Redesigning a minibinder for Head protein, side chain by side chain

The starting design is a 64-residue minibinder with three helices, set against a mostly helical surface of its target, Head protein.

Target sequence: MKQDYNPNDLKANKNNYFNIAYKILLYLKYCYENGIEVDPDILSSENIGISEKQFVLTLQMLLEDGYIKGVSLKPTIQGPTIICNIQDTYATSSGLQYLIENSMMHKAYKVSKEVRDWIPLLK

Starting binder: SKAWDERLFLLAFSIEPNSPESLQEFMNALNDLIAIEAKKYGLSDEEIQKIQFKTSEKIAKAVQ

Predicted starting complex, target first:
């Protein structure tokens, strides 16, 4: 799904590395916790709302830093790099730690899951 | 419960991770879900408000 973007809105850098890494790591954590296979339509440049080049570079940085594994980036002859095995992508423990340390929103999200567990116990 | 996880995931996925405005949007949605879910277990409005307050305190501490 395309994200609405106003070119005149310079207040927020929504396409920076940290926000994109957050989205990728959050989705991978969600898949792991719920036993869901990674959906290539969700884990995609189109769904995140960025260019394919930026998506590939972000995946490369996450792979090089050891934050994700499973996906491969393959150069082509005189063409763009191809993303292989995107459905096999998973977050490493270092990637999960990075998510926790760099996201106020993830901290709030984690509490929300704990609250769900409280409600049945309050009867 | 899968609906709870999916709704909050989609919200957390769609918003900026370090914005106070995004945190408030998340908190508002969470409070609505708390009310819906707690009513399924027969909790009163007073009990629901207590959960919402406790949740807000816990999130404020976690975010600091």
């Amino acid at each position: 799904m395309k994200q609405d973007y106003n070119p005149n809105d310079l207040k927020a850098n929504k396409n920076n590395y940290f926000n994109i890494a957050y989205k990728i790591l959050l989705y991978l954590k969600y898949c792991y916790e719920n036993g869901i296979e990674v959906d290539p339509d969700i884990l995609s440049s189109e769904n995140i709302g960025i260019s394919e080049k930026q998506f590939v570079l972000t995946l490369q940085m996450l792979l090089e830093d050891g934050y994700i594994k499973g996906v491969s980036l393959k150069p082509t002859i005189q063409g763009p790099t191809i993303i292989c095995n995107i459905q096999d992508t998973y977050a490493t423990s270092s990637g999960l730690q990075y998510l926790i340390e760099n996201s106020m929103m993830h901290k709030a999200y984690k509490v929300s899951k704990e609250v769900r567990d409280w409600i049945p116990l309050l009867k | 419960s899968k609906a709870w996880d999916e709704r909050l995931f989609l919200l957390a996925f769609s918003i900026e991770p370090n914005s106070p405005e995004s945190l408030q949007e998340f908190m508002n949605a969470l409070n609505d879900l708390i009310a819906i879910e707690a009513k399924k277990y027969g909790l009163s409005d007073e009990e629901i408000q207590k959960i919402q307050f406790k949740t807000s305190e816990k999130i404020a501490k976690a975010v600091q």

The binder's first helix lies along target Tyr22, Tyr27 and Tyr109, and the following loop hydrogen-bonds to the backbone around target Met104. Its other two helices cover the stretch from target Met104 to Leu122. All structures and binding effects here are computed, and none has been measured. Each trial alters the current lead, the best binder so far.

Problem: In the binder, Trp4 touches target Arg116 and hydrogen-bonds to the Ser112 backbone, while Lys58 pairs with target Glu114 and rests on Trp118. What do W4Y and K58M do?

Solution: The pair ranks better and becomes the current lead. Tyr4 keeps both interactions, and Met58 trades the salt bridge for target Val111 while staying on Trp118. Nonpolar packing may be worth more here, though neither replacement is tested alone.

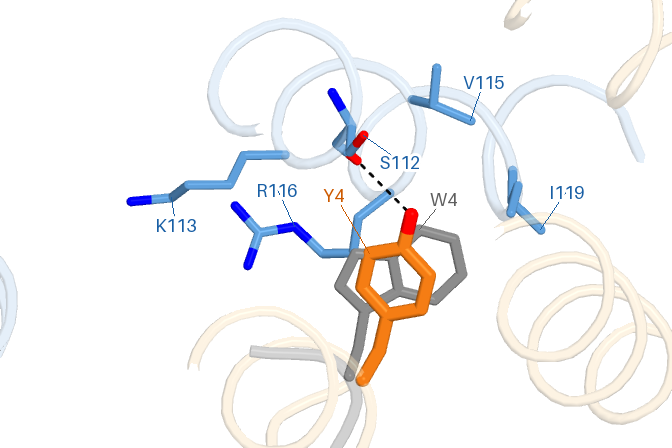
W4Y near target Ser112 and Arg116, with the old side chain gray, the new one orange and target residues blue. Each close-up shows one of several predicted models, with close polar atoms joined by dashes; the discussion ignores those that don't recur across predictions.

Problem: Binder Asn18 hydrogen-bonds to the backbone of target Asn102 and Met104, and Ile34 touches target Val115. How do N18T and I34M fare?

Solution: They come out behind in the prediction. Met34 still meets target Val115, but Thr18 bonds to target Asn19 instead, and binder Pro17 loses its backbone bond to target Met105. A loosened loop is a plausible cause.

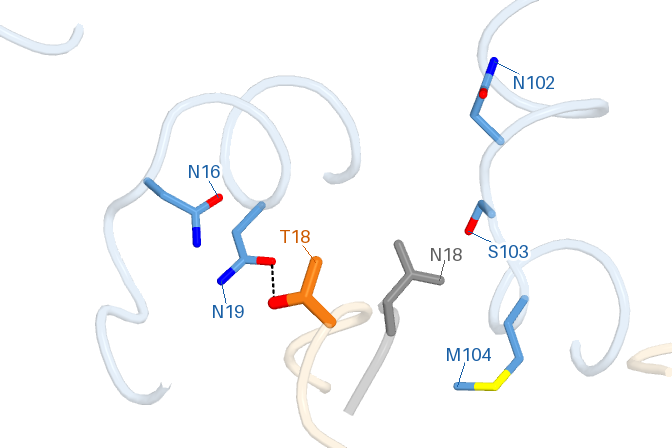
N18T beside target Asn19, Asn102 and Met104.

Problem: Binder Leu8 sits against target Tyr109, Ser112 and Lys113. What if L8F is combined with N18M, at the asparagine that bonds to the target backbone?

Solution: The predicted effect is strongly negative, and the binder cannot be placed reliably. Phenylalanine may crowd its site, and methionine lacks asparagine's amide, but either could be responsible.

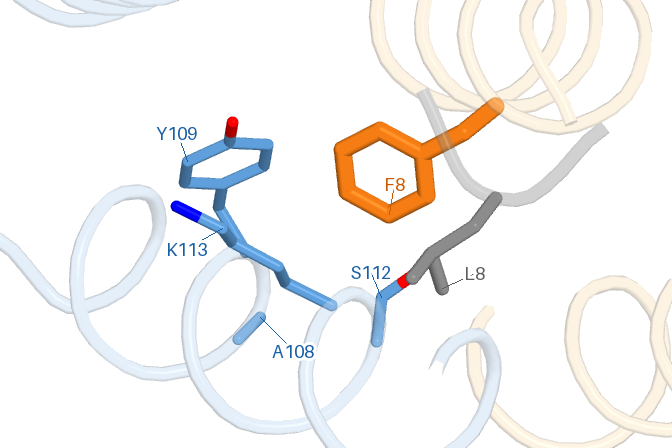
L8F with target Tyr109, Ser112 and Lys113.

Problem: Ser22, in the binder's second helix, only grazes target Met105. What comes of S22Y?

Solution: This replacement is predicted to be very harmful. The much larger Tyr22 also just brushes target Met105, so the contacts leave the drop unexplained.

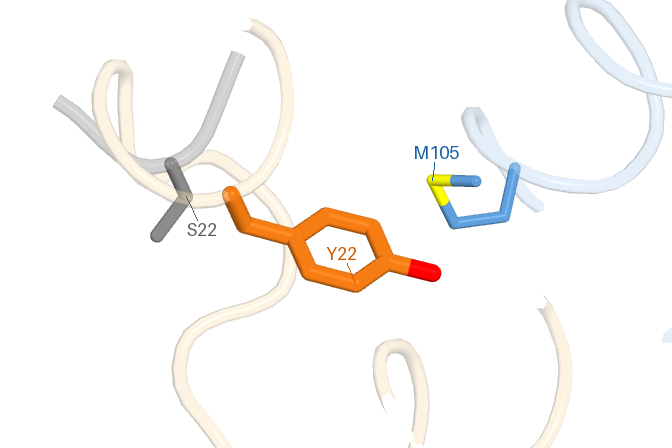
S22Y near target Met105, with the old binder overlaid on the new pose.

Problem: Binder Leu8 meets target Tyr109, Ser112 and Lys113, and Leu30 also touches that serine. How about L8S with L30H?

Solution: The result is expected to be a much weaker binder. His30 still reaches target Ser112, but Ser8 has no consistent partner. Losing leucine's nonpolar bulk probably matters, although burying a polar histidine could also cost.

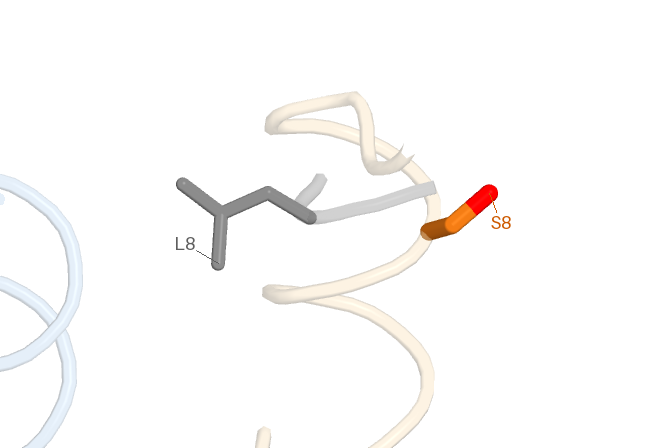
L8S, with the old binder overlaid on the new pose and no target residue near enough to draw.

Problem: Binder Ala12 touches target Tyr109 and bonds through its backbone to Tyr22, while Glu37 lies on target Ile119. What happens with A12E and E37F?

Solution: The pair ranks far worse, with no trustworthy pose. A long, charged glutamate may not fit among the tyrosines, but its effect cannot be separated from that of Phe37.

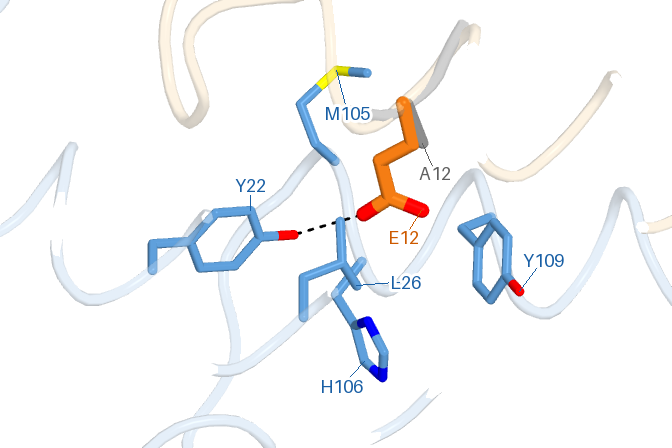
A12E among target Tyr22, Leu26 and Tyr109.

Problem: Binder Tyr4 rests on target Arg116 and hydrogen-bonds to the Ser112 backbone. What does Y4F change?

Solution: It is predicted to be harmless but no improvement, so the current lead keeps tyrosine. Phe4 loses the bond and stays on target Arg116, suggesting that the ring matters more than the hydroxyl.

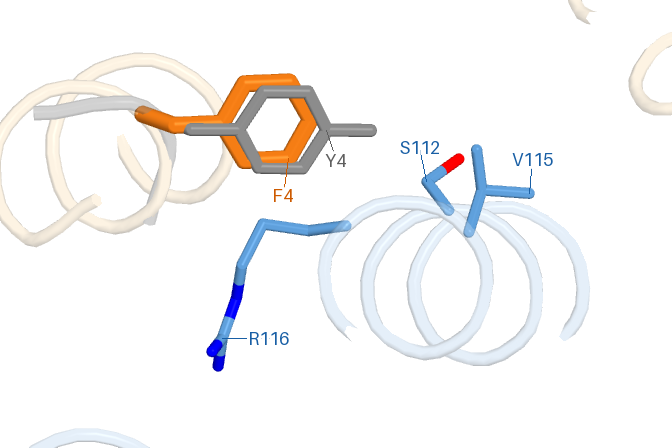
Y4F next to target Ser112 and Arg116.

Problem: In the binder's first loop, Glu16 touches target Asn19, while Pro17 contacts target Asn19 and Tyr22 and bonds backbone to backbone with Met105. Where do E16Q and P17V lead?

Solution: They fall far behind in the prediction. Gln16 bonds to target Asn19, but Val17 shifts its packing to target Met104 and Met105, and binder Ala12 and Asn18 each lose a hydrogen bond. Proline's rigidity may have kept this loop aligned.

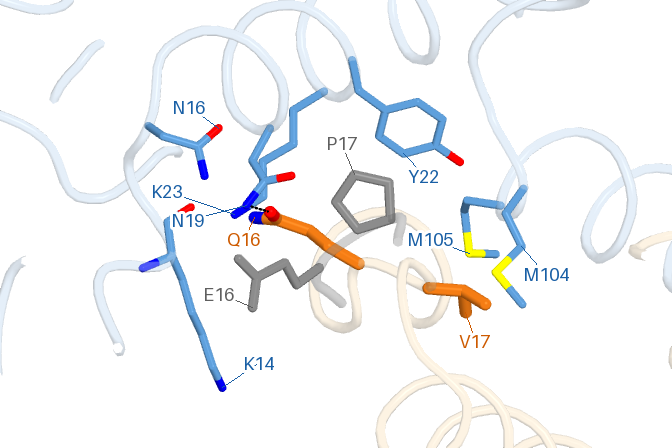
E16Q and P17V near target Asn19, Tyr22, Met104 and Met105.

Problem: Binder Leu23 touches target Met104, and Ile59 lies against target Ala108 and Val111. What is the effect of L23F with I59L?

Solution: The predicted effect is negative. Phe23 adds target Met105 and Ala108, and Leu59 keeps the same partners. The contacts offer no explanation, and touching more residues need not mean fitting better.

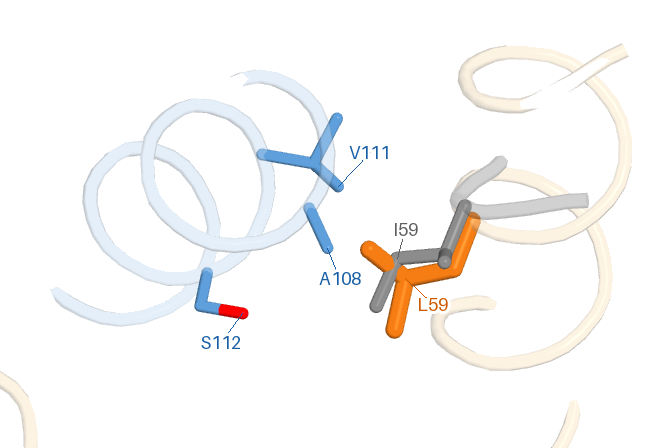
I59L against target Ala108 and Val111.

Problem: Leu43, in the loop between the binder's second and third helices, touches target Lys123. How does L43F do?

Solution: It is predicted to be helpful and joins the current lead. Phe43 reaches target Ile119 and Leu122 as well as Lys123. The broader ring probably covers a nonpolar patch that leucine left open.

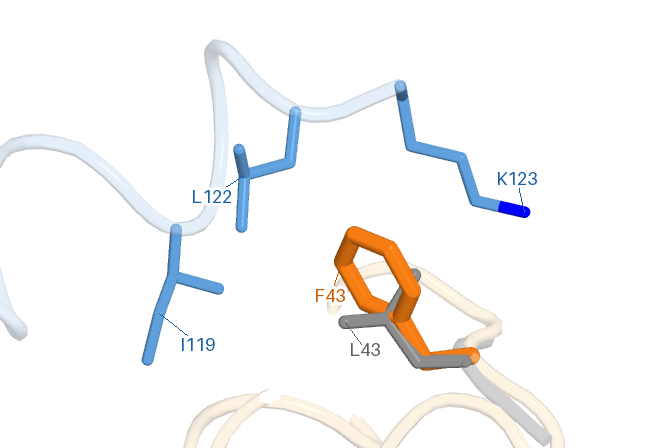
L43F with target Ile119, Leu122 and Lys123.

Problem: Ile51, in the binder's third helix, leans on target Leu122. What follows from I51G?

Solution: The design ranks far worse. Gly51 makes only glancing contact with target Trp118 and Leu122. Removing the side chain likely leaves a gap, and glycine also tends to destabilize helices.

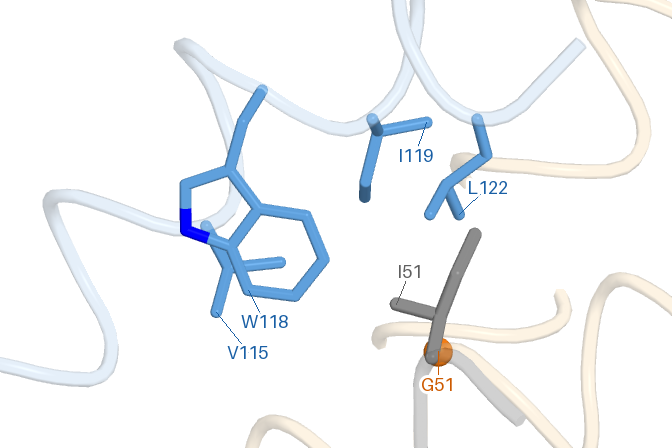
I51G near target Trp118 and Leu122.

Problem: Binder Tyr4 engages target Arg116 and the Ser112 backbone, and Ile15 touches target Met105. What do Y4F and I15S do together?

Solution: They come out far ahead in the prediction, and both enter the current lead. Phe4 stays on target Arg116, Ser15 still meets target Met105, and binder Glu16 gains a salt bridge to target Lys14. Since Y4F alone was neutral earlier, serine is the likelier contributor, perhaps by letting the loop settle.

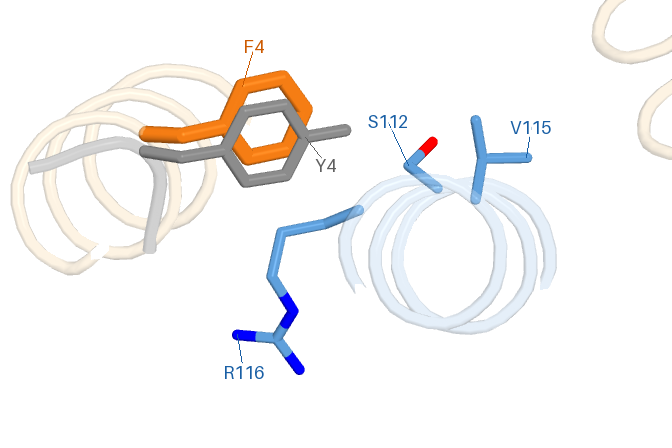
Y4F alongside target Ser112, Val115 and Arg116.

Problem: Binder Phe4 lies on target Arg116, and Glu6 skims target Tyr30. How do F4Y and E6R compare?

Solution: This pair is predicted to be very harmful. Tyr4 regains its bond to target Ser112, Arg6 finds no lasting partner, and binder Leu8 and Phe9 lose some packing. Tyrosine was tolerated before, so suspicion falls on arginine, whose charge may shift the helix.

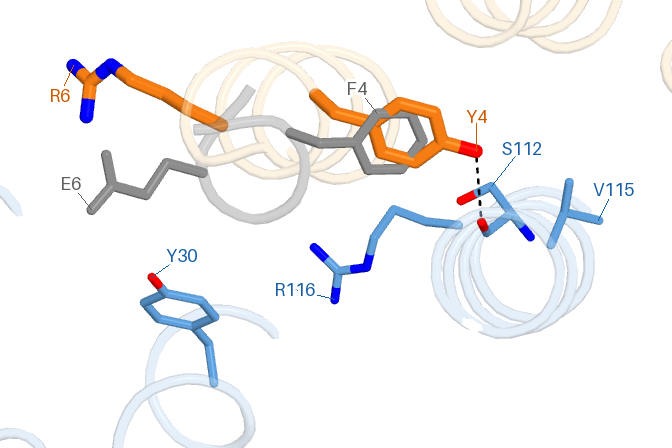
F4Y and E6R with target Tyr30, Ser112 and Arg116.

Problem: Binder Leu30 contacts target Ser112, and Glu47 only brushes target Lys123. What about L30K with E47Y?

Solution: A much weaker binder is expected. Lys30 hardly reaches target Ser112, and Tyr47 merely grazes target Leu122. Charge may be unwelcome at position 30, though the tyrosine could share the blame.

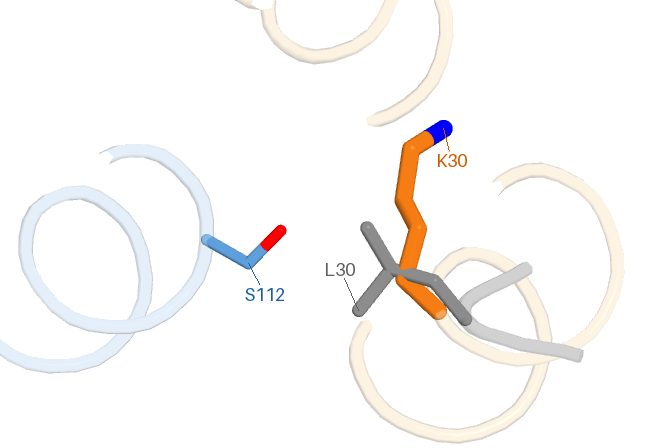
L30K beside target Ser112.

Problem: Binder Ala12 sits against target Tyr109, its backbone bonded to target Tyr22. What difference does A12S make?

Solution: It ranks worse, although Ser12 keeps both interactions. The added hydroxyl may pay a price for leaving water and entering a nonpolar spot.

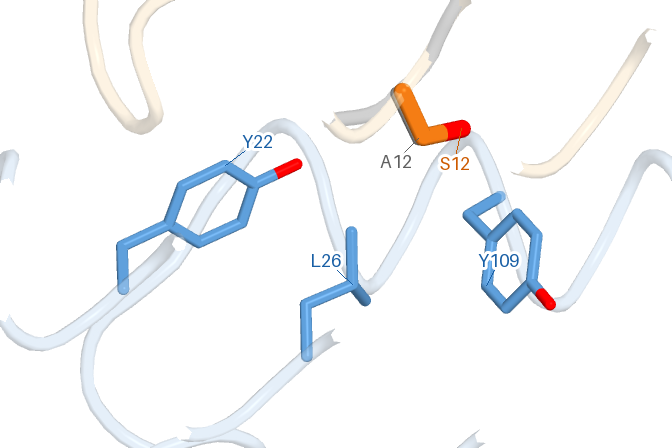
A12S among target Tyr22, Leu26 and Tyr109.

Problem: Binder Ser15 touches target Met105. How does S15E turn out?

Solution: The predicted effect is strongly negative. Glu15 holds no stable contact, and binder Leu8 and Phe9 lose some partners. With serine also apparently preferred to isoleucine, this position seems to suit a small, uncharged residue.

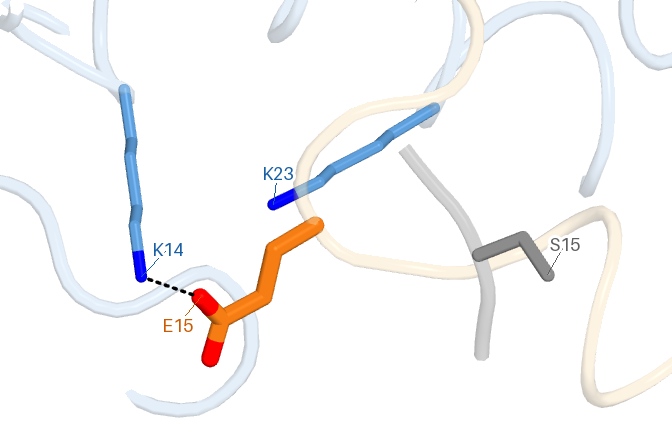
S15E near target Lys14 and Lys23, with the old binder overlaid on the new pose.

Problem: Binder Phe9 contacts target Leu26, Tyr27, Tyr30 and Tyr109, while Phe43 covers target Ile119, Leu122 and Lys123. What results from F9W and F43Y?

Solution: They land far behind in the prediction. Tyr43 keeps its packing and adds hydrogen bonds to the target backbone, but Trp9 retains only target Tyr109, and binder Ala12 loses its bond to target Tyr22. The bulkier tryptophan may displace the first helix, though it is not tested alone.

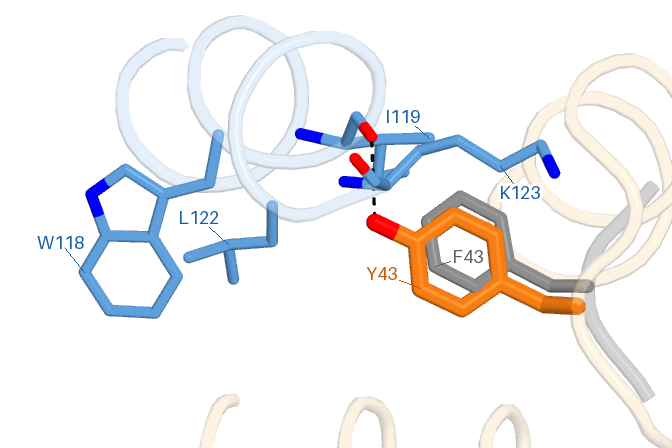
F43Y with target Ile119, Leu122 and Lys123, the old binder overlaid on the new pose.

The best design overall carries W4F, I15S, L43F and K58M. It ranks far better than the start, and its interface is predicted with confidence.

Final binder: SKAFDERLFLLAFSSEPNSPESLQEFMNALNDLIAIEAKKYGFSDEEIQKIQFKTSEMIAKAVQ

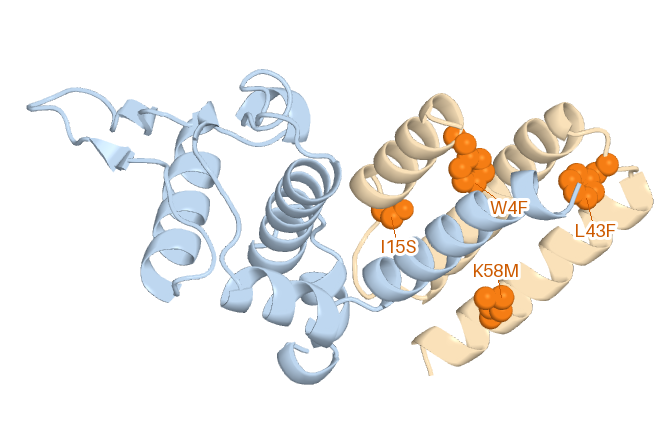
The whole final complex, with the target pale blue, the binder pale orange and side chains that differ from the start as orange spheres.

Against this target, the predictions favor well-fitted nonpolar side chains. In the binder's first helix, that means an aromatic ring at position 4 on target Arg116, Leu8 and Ala12 against target Tyr109, and Phe9 by target Leu26, Tyr27 and Tyr30. Farther along, they favor Phe43 and Ile51 around target Leu122, and probably Leu30 at target Ser112 and Met58 by target Val111 and Trp118.

In the first loop, they favor a small Ser15, with Pro17 and Asn18 kept to bond to the backbone around target Met104. Binder Asp5 and Glu16 supply modelled salt bridges to target Arg116 and Lys14. The predictions argue against a polar residue at binder position 12, glutamate at 15, tyrosine at 22 and glycine at 51. Less certainly, since these came in pairs, they discourage larger side chains at 8 and 9, serine at 8, and positive charge at 6 or 30.